Designing a minibinder against a bacterial pyridoxamine 5'-phosphate oxidase domain protein

How does a small protein grip a stretch of β-sheet where nonpolar side chains lie among polar and charged ones? Covering nonpolar surface is favorable, but every polar group stripped of water needs a new partner. That is the problem at this site on a bacterial pyridoxamine 5'-phosphate oxidase putative domain-containing protein.

The target sequence is: MIPERTFEVITAGFGHVGSASNDKIPTHTDSLGASMKPDKDEVTFFVRESLSQQVLANLEENGRATVFTGVASHEAYQFKGHFLEARELTEDELQASSKNRTYFIEVMSEMGLPRPAVERLFGVAPDIGITIKIEEIFVQTPGPDAGSKLPF

The starting binder, 75 residues long, is: MNFREVLEKAIEKAKKGELEEKAFEIARIAPVAYDKEFGALFILMEDGVGFIYRDKDDNLFVKYEIEDKEVEKKL

The two are predicted to dock like this:
């Protein structure tokens, strides 16, 4: 089962869904939130479909995903797994993303990052979710444990 | 450390063939991660996004985006 230490970072965090084509060309799309089924080791990462077309094509080709997610404290993880589906987000998921993005914009602006830049990144509303079966988790929090694999 | 400095350190490691083994040294100071299955380093920072990777023919590349400008370069 996905370790409980990662739950808040998954549900409140932001990052990137990474993929590569069968020709090994990597690309990414922004993750603007997530929801999870921890008893199934599944996480649905919220993305904007219009910005995710190459990621979706890569996932259709080979199913392989790597996801980087972190929160404002810089606690962060890499999740690796395989693609299960892309679907429309539920109303609860849309609402959760909106609240978390608004909060994150405020925190990052108070930390001194330029607000127009933060709003360009996190003011974009997601509309679909990419569901990944999680197979491996690595610590990406900067520090001495970065890169270590979590027991899973 | 800013995105350009992190990217330059990662390129140096990649040219020496040390990227997989040494990516965690960069990860201690910046949000970077190596993915063995893709054979690629992902650099995901507020001031830039970048990838260092090998294609199917084993050519080494860097691709990065800064201020909505995208650059791709064979190393």
């Amino acid at each position: 089962m996905i370790p409980e230490r990662t739950f808040e970072v998954i549900t409140a965090g932001f990052g990137h869904v990474g993929s590569a084509s069968n020709d090994k060309i990597p690309t990414h799309t922004d993750s603007l939130g997530a929801s999870m089924k921890p008893d199934k080791d599944e996480v649905t990462f919220f993305v904007r479909e219009s910005l995710s077309q190459q990621v979706l094509a890569n996932l259709e080709e080979n199913g392989r995903a790597t996801v980087f997610t972190g929160v404002a404290s810089h606690e962060a993880y890499q999740f690796k797994g395989h693609f299960l589906e892309a679907r429309e987000l539920t109303e609860d998921e849309l609402q959760a993303s909106s609240k978390n993005r608004t909060y994150f914009i405020e925190v990052m602006s108070e930390m001194g990052l330029p607000r127009p830049a933060v709003e360009r990144l996190f003011g974009v509303a997601p509309d679909i979710g990419i569901t990944i079966k999680i197979e491996e988790i690595f610590v990406q929090t900067p520090g001495p444990d970065a890169g270590s694999k979590l027991p899973f | 450390m800013n995105f350009r400095e992190v990217l330059e350190k990662a390129i140096e490691k990649a040219k020496k063939g040390e990227l997989e083994e040494k990516a965690f040294e960069i990860a201690r100071i910046a949000p970077v991660a190596y993915d063995k299955e893709f054979g690629a380093l992902f650099i995901l920072m507020e001031d830039g996004v970048g990838f260092i990777y090998r294609d199917k023919d084993d050519n080494l590349f860097v691709k990065y985006e800064i201020e909505d400008k995208e650059v791709e370069k064979k190393l």

All structures and binding outcomes here come from computer prediction, and none from laboratory measurement.

In the starting model, the binder's first two strands lie against target Thr66 and Phe68, and its third covers the target from Ile25 to His28. Binder Asp35 and Glu37 form salt bridges with target Lys80, while binder Arg28 and Lys56 make backbone hydrogen bonds to target Gly143 and Asp23, respectively. Each round makes one edit to the best binder so far, called the incumbent.

1. The edit p.Asp55Lys is predicted to impair binding. Binder Asp55, on strand 3, only grazes target Asp23, Lys24 and Ile25, and the lysine variant cannot be placed reliably on the target. A positive charge near target Lys24 may be unwelcome, but such faint contacts do not establish a cause. The starting design remains the incumbent.

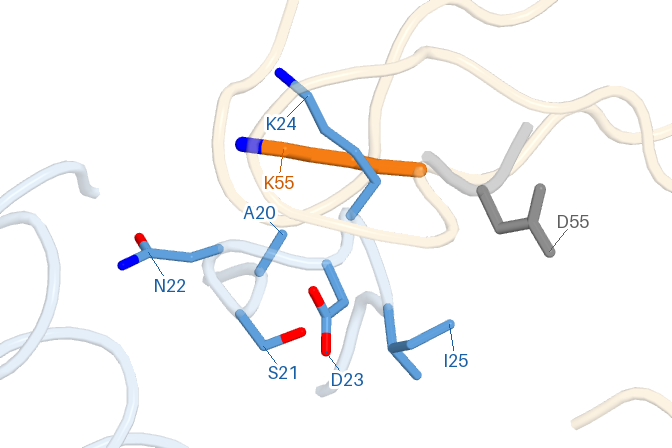
The p.Asp55Lys variant is laid onto the earlier design's pose, with the old side chain gray, the new one orange and target residues Ala20 to Ile25 blue. These views use one predicted model apiece and draw its polar contacts as dashes; the text follows the consensus of the predictions, so the two can differ.

2. With p.Ala33Met, binding is predicted to improve greatly. On binder strand 1, alanine touches target Phe68 and Gln140, whereas methionine lies against Thr66, Val67, Phe68 and Gln78. Its long, flexible, nonpolar side chain probably fills space that a methyl group leaves empty. Elsewhere, binder Lys63 and Glu65 gain hydrogen bonds to the target's Pro26 backbone and Thr27, while binder Phe38 and Phe42 lose touch with target Gly18 and Phe68, respectively. Met33 is carried forward.

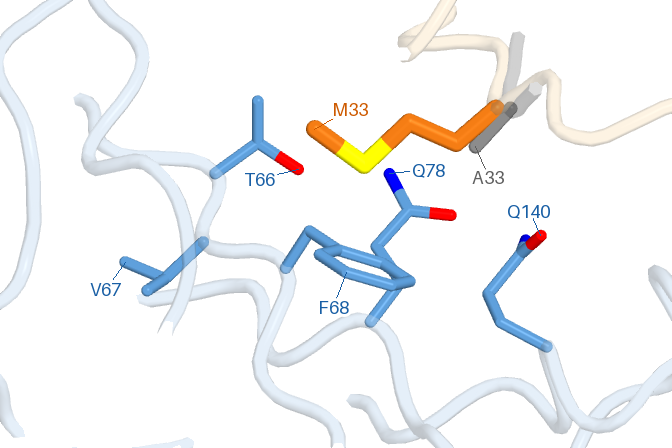
The edit p.Ala33Met is shown with target Thr66, Val67, Phe68, Gln78 and Gln140.

3. The edit p.Phe42Val is predicted to be strongly deleterious. The incumbent's Phe42, on strand 2, rests on target Gly18 and Thr66; with valine, no dependable binding arrangement emerges. Glycine leaves room on a sheet's surface, and a ring plausibly reaches into that space where a short, branched side chain cannot. Phe42 stays.

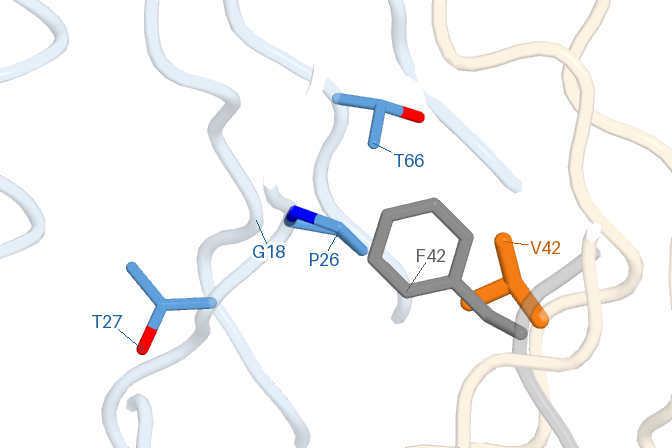
Target Gly18, Pro26, Thr27 and Thr66 are drawn around p.Phe42Val.

4. Also on strand 2, p.Leu44Met is predicted to diminish binding sharply. Both side chains contact target His16 and Phe68. Binder Phe42 gains target Pro26, but binder Val49 leaves target His16, and the hydrogen bonds from binder Lys63 and Glu65 disappear. These shifts need not be the cause, since leucine's branched shape may simply fit better. The edit is dropped.

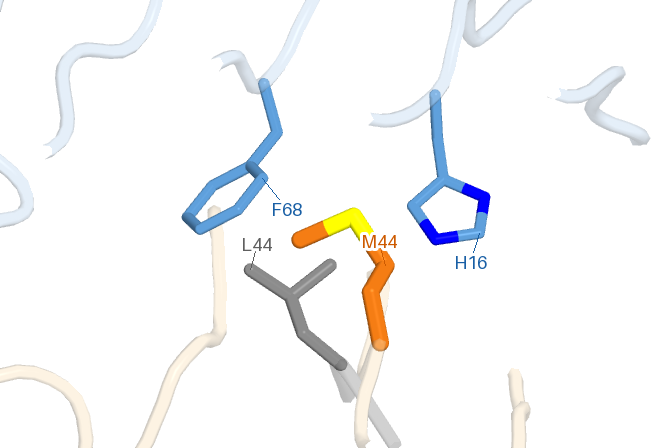
The edit p.Leu44Met appears beside target His16 and Phe68.

5. The edit p.Asp35Asn is predicted to impair binding severely. Binder Asp35, on strand 1, touches and hydrogen-bonds to target Thr66 and forms a salt bridge with target Lys80. The asparagine variant yields no trustworthy complex. Because the amide has nearly the same size but no charge, the carboxylate is probably what suits this basic part of the target. The incumbent stands.

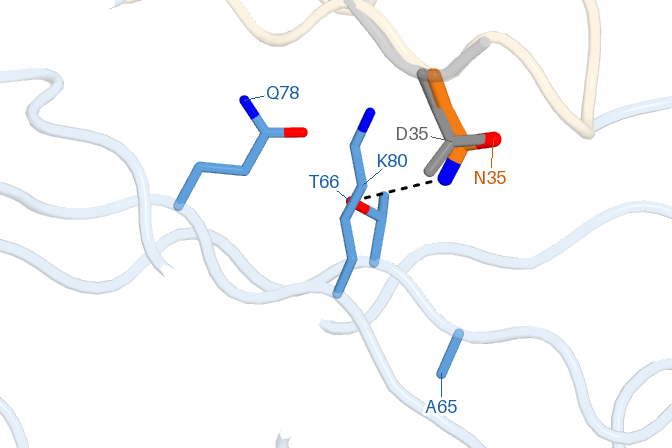
A close-up of p.Asp35Asn includes target Ala65, Thr66, Gln78 and Lys80.

6. For p.Gly39Trp, the predicted effect is highly deleterious. Binder Gly39, on strand 2, has no consistent contact with the target, and the tryptophan variant's placement is uncertain, so contacts offer no explanation. The indole may crowd its neighbors, or the chain may need backbone angles that glycine adopts most easily. Glycine is retained.

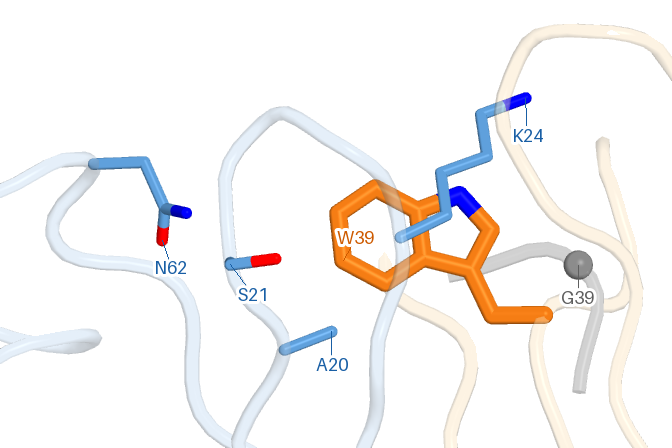
The edit p.Gly39Trp is drawn with target Ala20, Ser21, Lys24 and Asn62.

7. Back on strand 3, p.Asp55Gln is predicted to diminish binding greatly. The incumbent's Asp55 merely brushes target Asp23 and Lys24, and the glutamine variant finds no convincing position. Glutamine is uncharged, so added positive charge cannot account for both this round and round 1. Aspartate's negative charge or short length may matter in a way the contacts do not reveal. Asp55 stays.

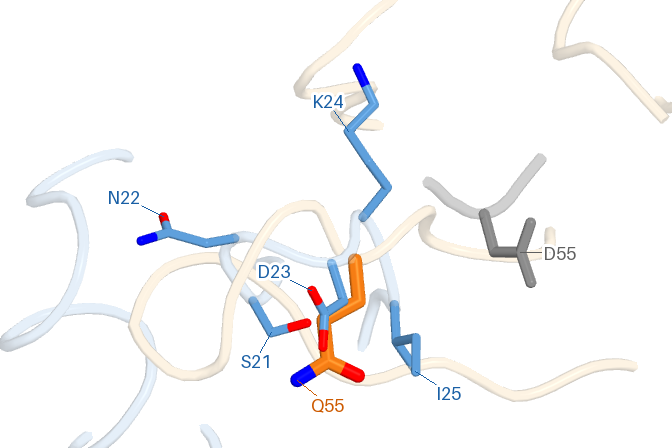
The p.Asp55Gln variant is laid onto the earlier design's pose beside target Ser21 to Ile25.

8. The edit p.Lys56Glu is predicted to be deleterious. In a binder loop, Lys56 touches target Asp23 and shares a backbone hydrogen bond with it; glutamate keeps the contact but loses the bond. Repulsion between the two carboxylates may displace the loop. Elsewhere, binder Pro31 and Phe42 gain target Phe68 and Pro26, while binder Phe38, Val49 and Glu65 lose interactions with target Ala65, His16 and Thr27, respectively. The incumbent is unchanged.

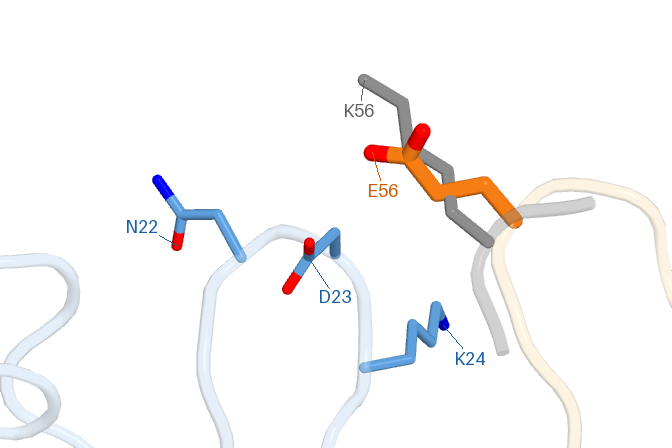
Target Asn22, Asp23 and Lys24 accompany p.Lys56Glu.

9. On helix 2, p.Phe24Lys is predicted to boost binding. Old and new side chains both touch target Gly147. The surrounding contacts shift exactly as in round 8, which has the opposite outcome, so they do not explain the gain. One possibility is that lysine suits a partly exposed position, offering its hydrocarbon stem to the target while its charge stays in water. Lys24 joins Met33 in the incumbent.

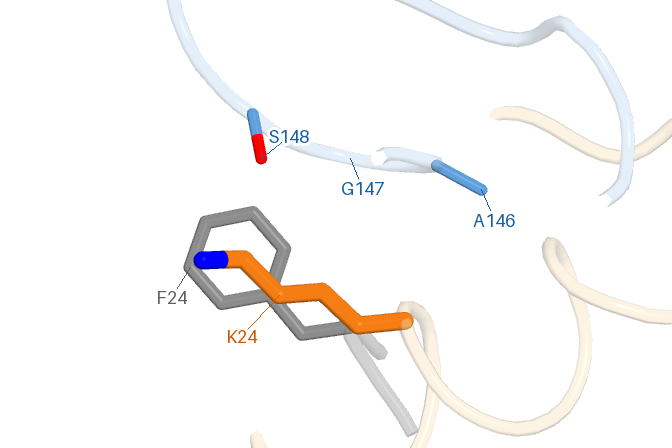
The edit p.Phe24Lys is shown near target Ala146, Gly147 and Ser148.

10. The edit p.Pro31Glu is predicted to impair binding heavily. Pro31, in the binder loop before strand 1, leans on target Phe68, and the glutamate variant has no reliably modelled interface. A side chain of glutamate's length may be hard to accommodate here, though there are no new contacts to confirm this. Proline is kept.

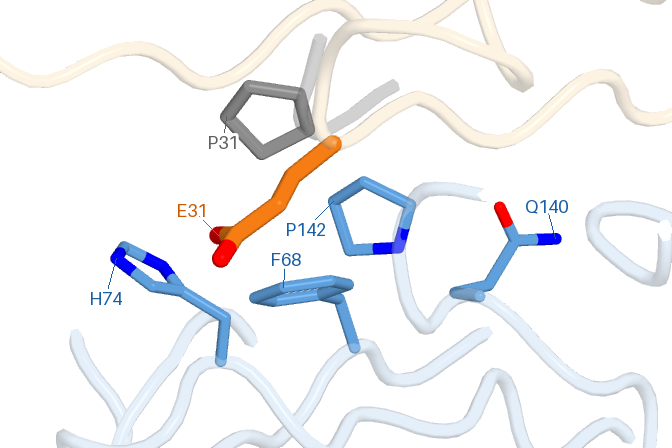
A close-up of p.Pro31Glu includes target Phe68, His74, Gln140 and Pro142.

11. Made now alongside Lys24, p.Leu44Met is predicted to be strongly deleterious again. Methionine keeps leucine's partners, target His16 and Phe68, and this time no other contacts change, leaving the loss unexplained. The repeat suggests a local cause, perhaps a poorer shape match or the cost of immobilizing a more flexible side chain. Leu44 remains.

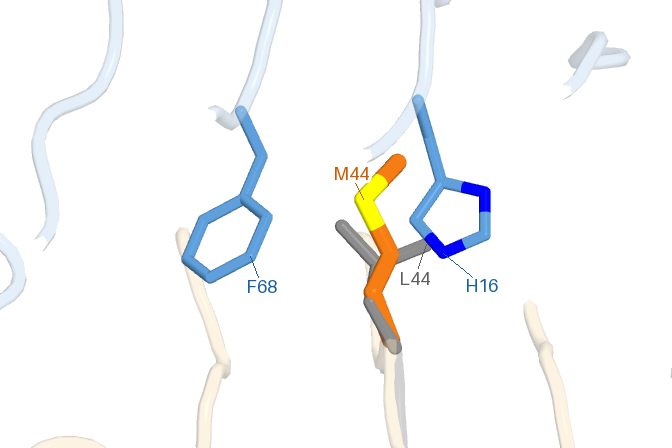
Target His16 and Phe68 are drawn with p.Leu44Met.

12. With p.Phe51Val, binding is predicted to improve. On binder strand 3, phenylalanine spans target Pro26, Thr27 and His28, while valine touches only Pro26. Binder Phe42 now reaches target His28, so the smaller residue, which also favors strands, may let that ring settle. Binder Lys24 loses its contact with target Gly147, and binder Glu37 no longer sits near the like charge of target Glu136. Val51 is carried forward.

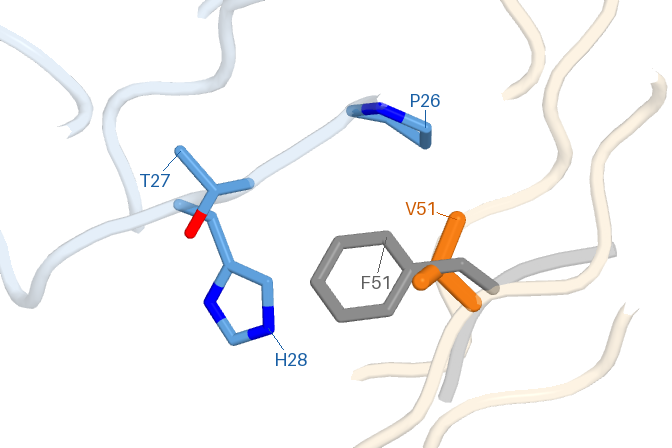
The edit p.Phe51Val appears with target Pro26, Thr27 and His28.

13. The edit p.Phe38Ile is predicted to be roughly neutral. From the loop after strand 1, binder Phe38 covers target Ser19, Ala20, Arg64, Ala65 and Thr66, and isoleucine keeps all but Ala65. Among other shifts, binder Asp35 trades its salt bridge with target Lys80 for one with target Arg64. Nonpolar bulk seems sufficient here without an aromatic ring. With no clear gain, the incumbent keeps Phe38.

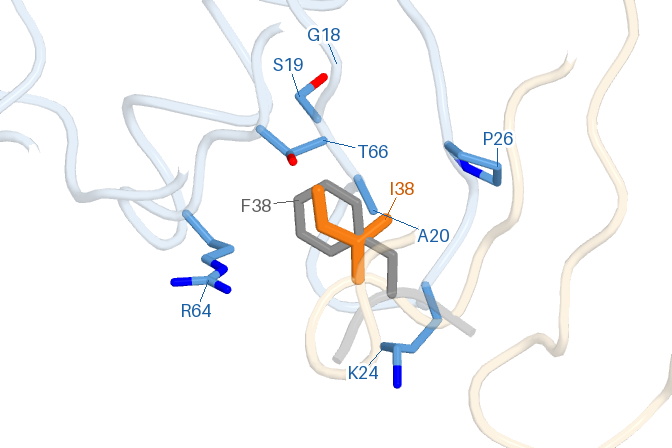
Target residues drawn around p.Phe38Ile include Ser19, Ala20, Arg64 and Thr66.

14. In the same loop, p.Glu37Gln is predicted to diminish binding. The incumbent's Glu37 forms a salt bridge with target Arg64. Glutamine still touches that arginine and hydrogen-bonds to it, but a neutral amide probably cannot replace the attraction between opposite charges. Glu37 is retained.

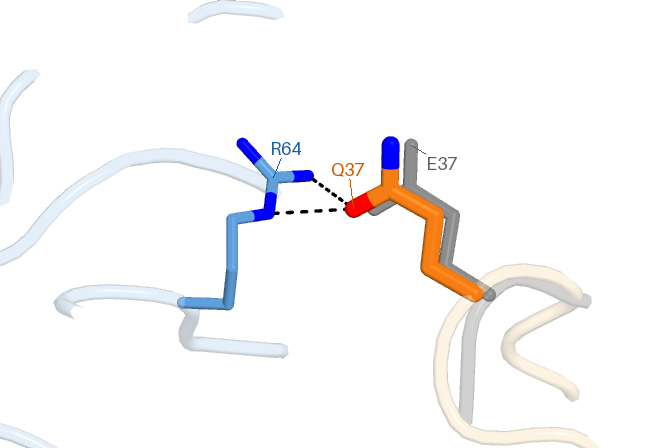
The edit p.Glu37Gln is shown beside target Arg64.

15. The edit p.Phe42Gln is predicted to impair binding greatly. Binder Phe42 now lies over target Gly18, Pro26 and His28, whereas glutamine only skims target Thr66. Binder Met33 slips from target Thr66 and Val67 toward Gln140, and binder Pro31 leaves target Phe68. A new hydrogen bond from binder Asp35 to target Gln78 evidently does not compensate. Together with round 3, this suggests that the large ring anchors the interface, and it stays.

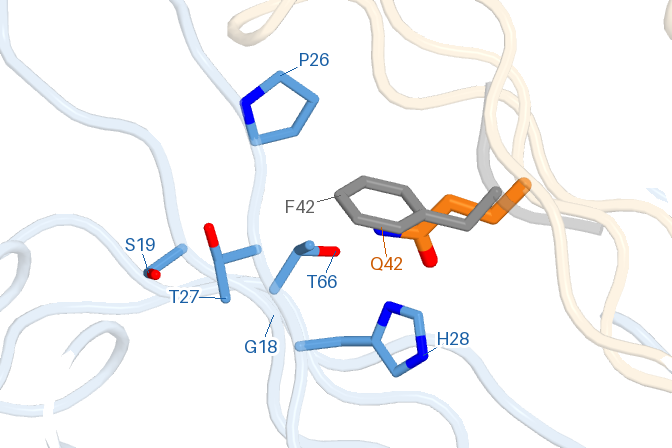
A close-up of p.Phe42Gln includes target Gly18, Pro26, His28 and Thr66.

16. For p.Pro31Asp, the predicted effect is about neutral. Aspartate preserves the binder loop's contact with target Phe68 and adds a hydrogen bond to target His74. Neither negative charge nor loss of proline alone therefore seems to explain round 10; the shorter acid may place its carboxylate where glutamate cannot. The incumbent keeps Pro31.

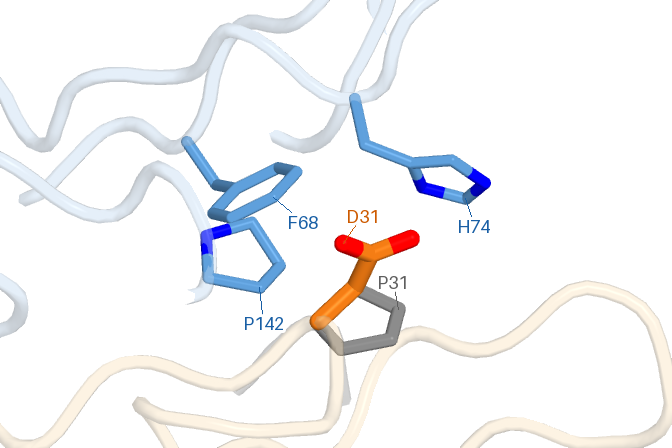
Target Phe68, His74 and Pro142 are drawn around p.Pro31Asp.

The best design of the series carries p.Phe24Lys, p.Ala33Met and p.Phe51Val. Its interface is modelled with confidence, and it is predicted to bind far better than the start.

Its sequence is: MNFREVLEKAIEKAKKGELEEKAKEIARIAPVMYDKEFGALFILMEDGVGVIYRDKDDNLFVKYEIEDKEVEKKL

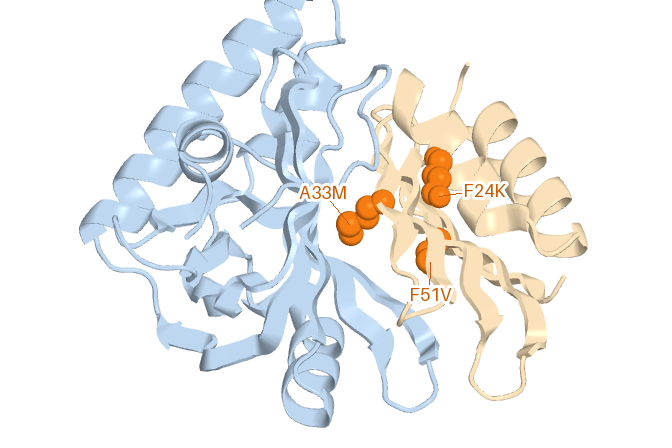
The whole final complex shows the target in pale blue and the binder in pale orange, with side chains that differ from the start as orange spheres.

Against this target, the predictions favor a nonpolar center of closely matched shapes. Binder Met33 reaches across target Thr66, Val67, Phe68 and Gln78; the ring of binder Phe42 covers target Gly18, Pro26 and His28; and branched binder Leu44 meets target His16 and Phe68. More bulk is not always preferred: valine outranks phenylalanine at binder position 51, as lysine does at 24, while position 38 accepts either phenylalanine or isoleucine.

Around that center, the predictions favor acids at binder positions 35 and 37, facing target Lys80 and Arg64, and lysine over glutamate at 56, beside target Asp23. They also favor keeping binder Gly39 and Asp55, although neither makes much contact. The binder changes they argue against are neutralizing those acids, putting a small or polar residue at 42, methionine at 44 or tryptophan at 39, and using glutamate at 31, where proline and aspartate fare about equally.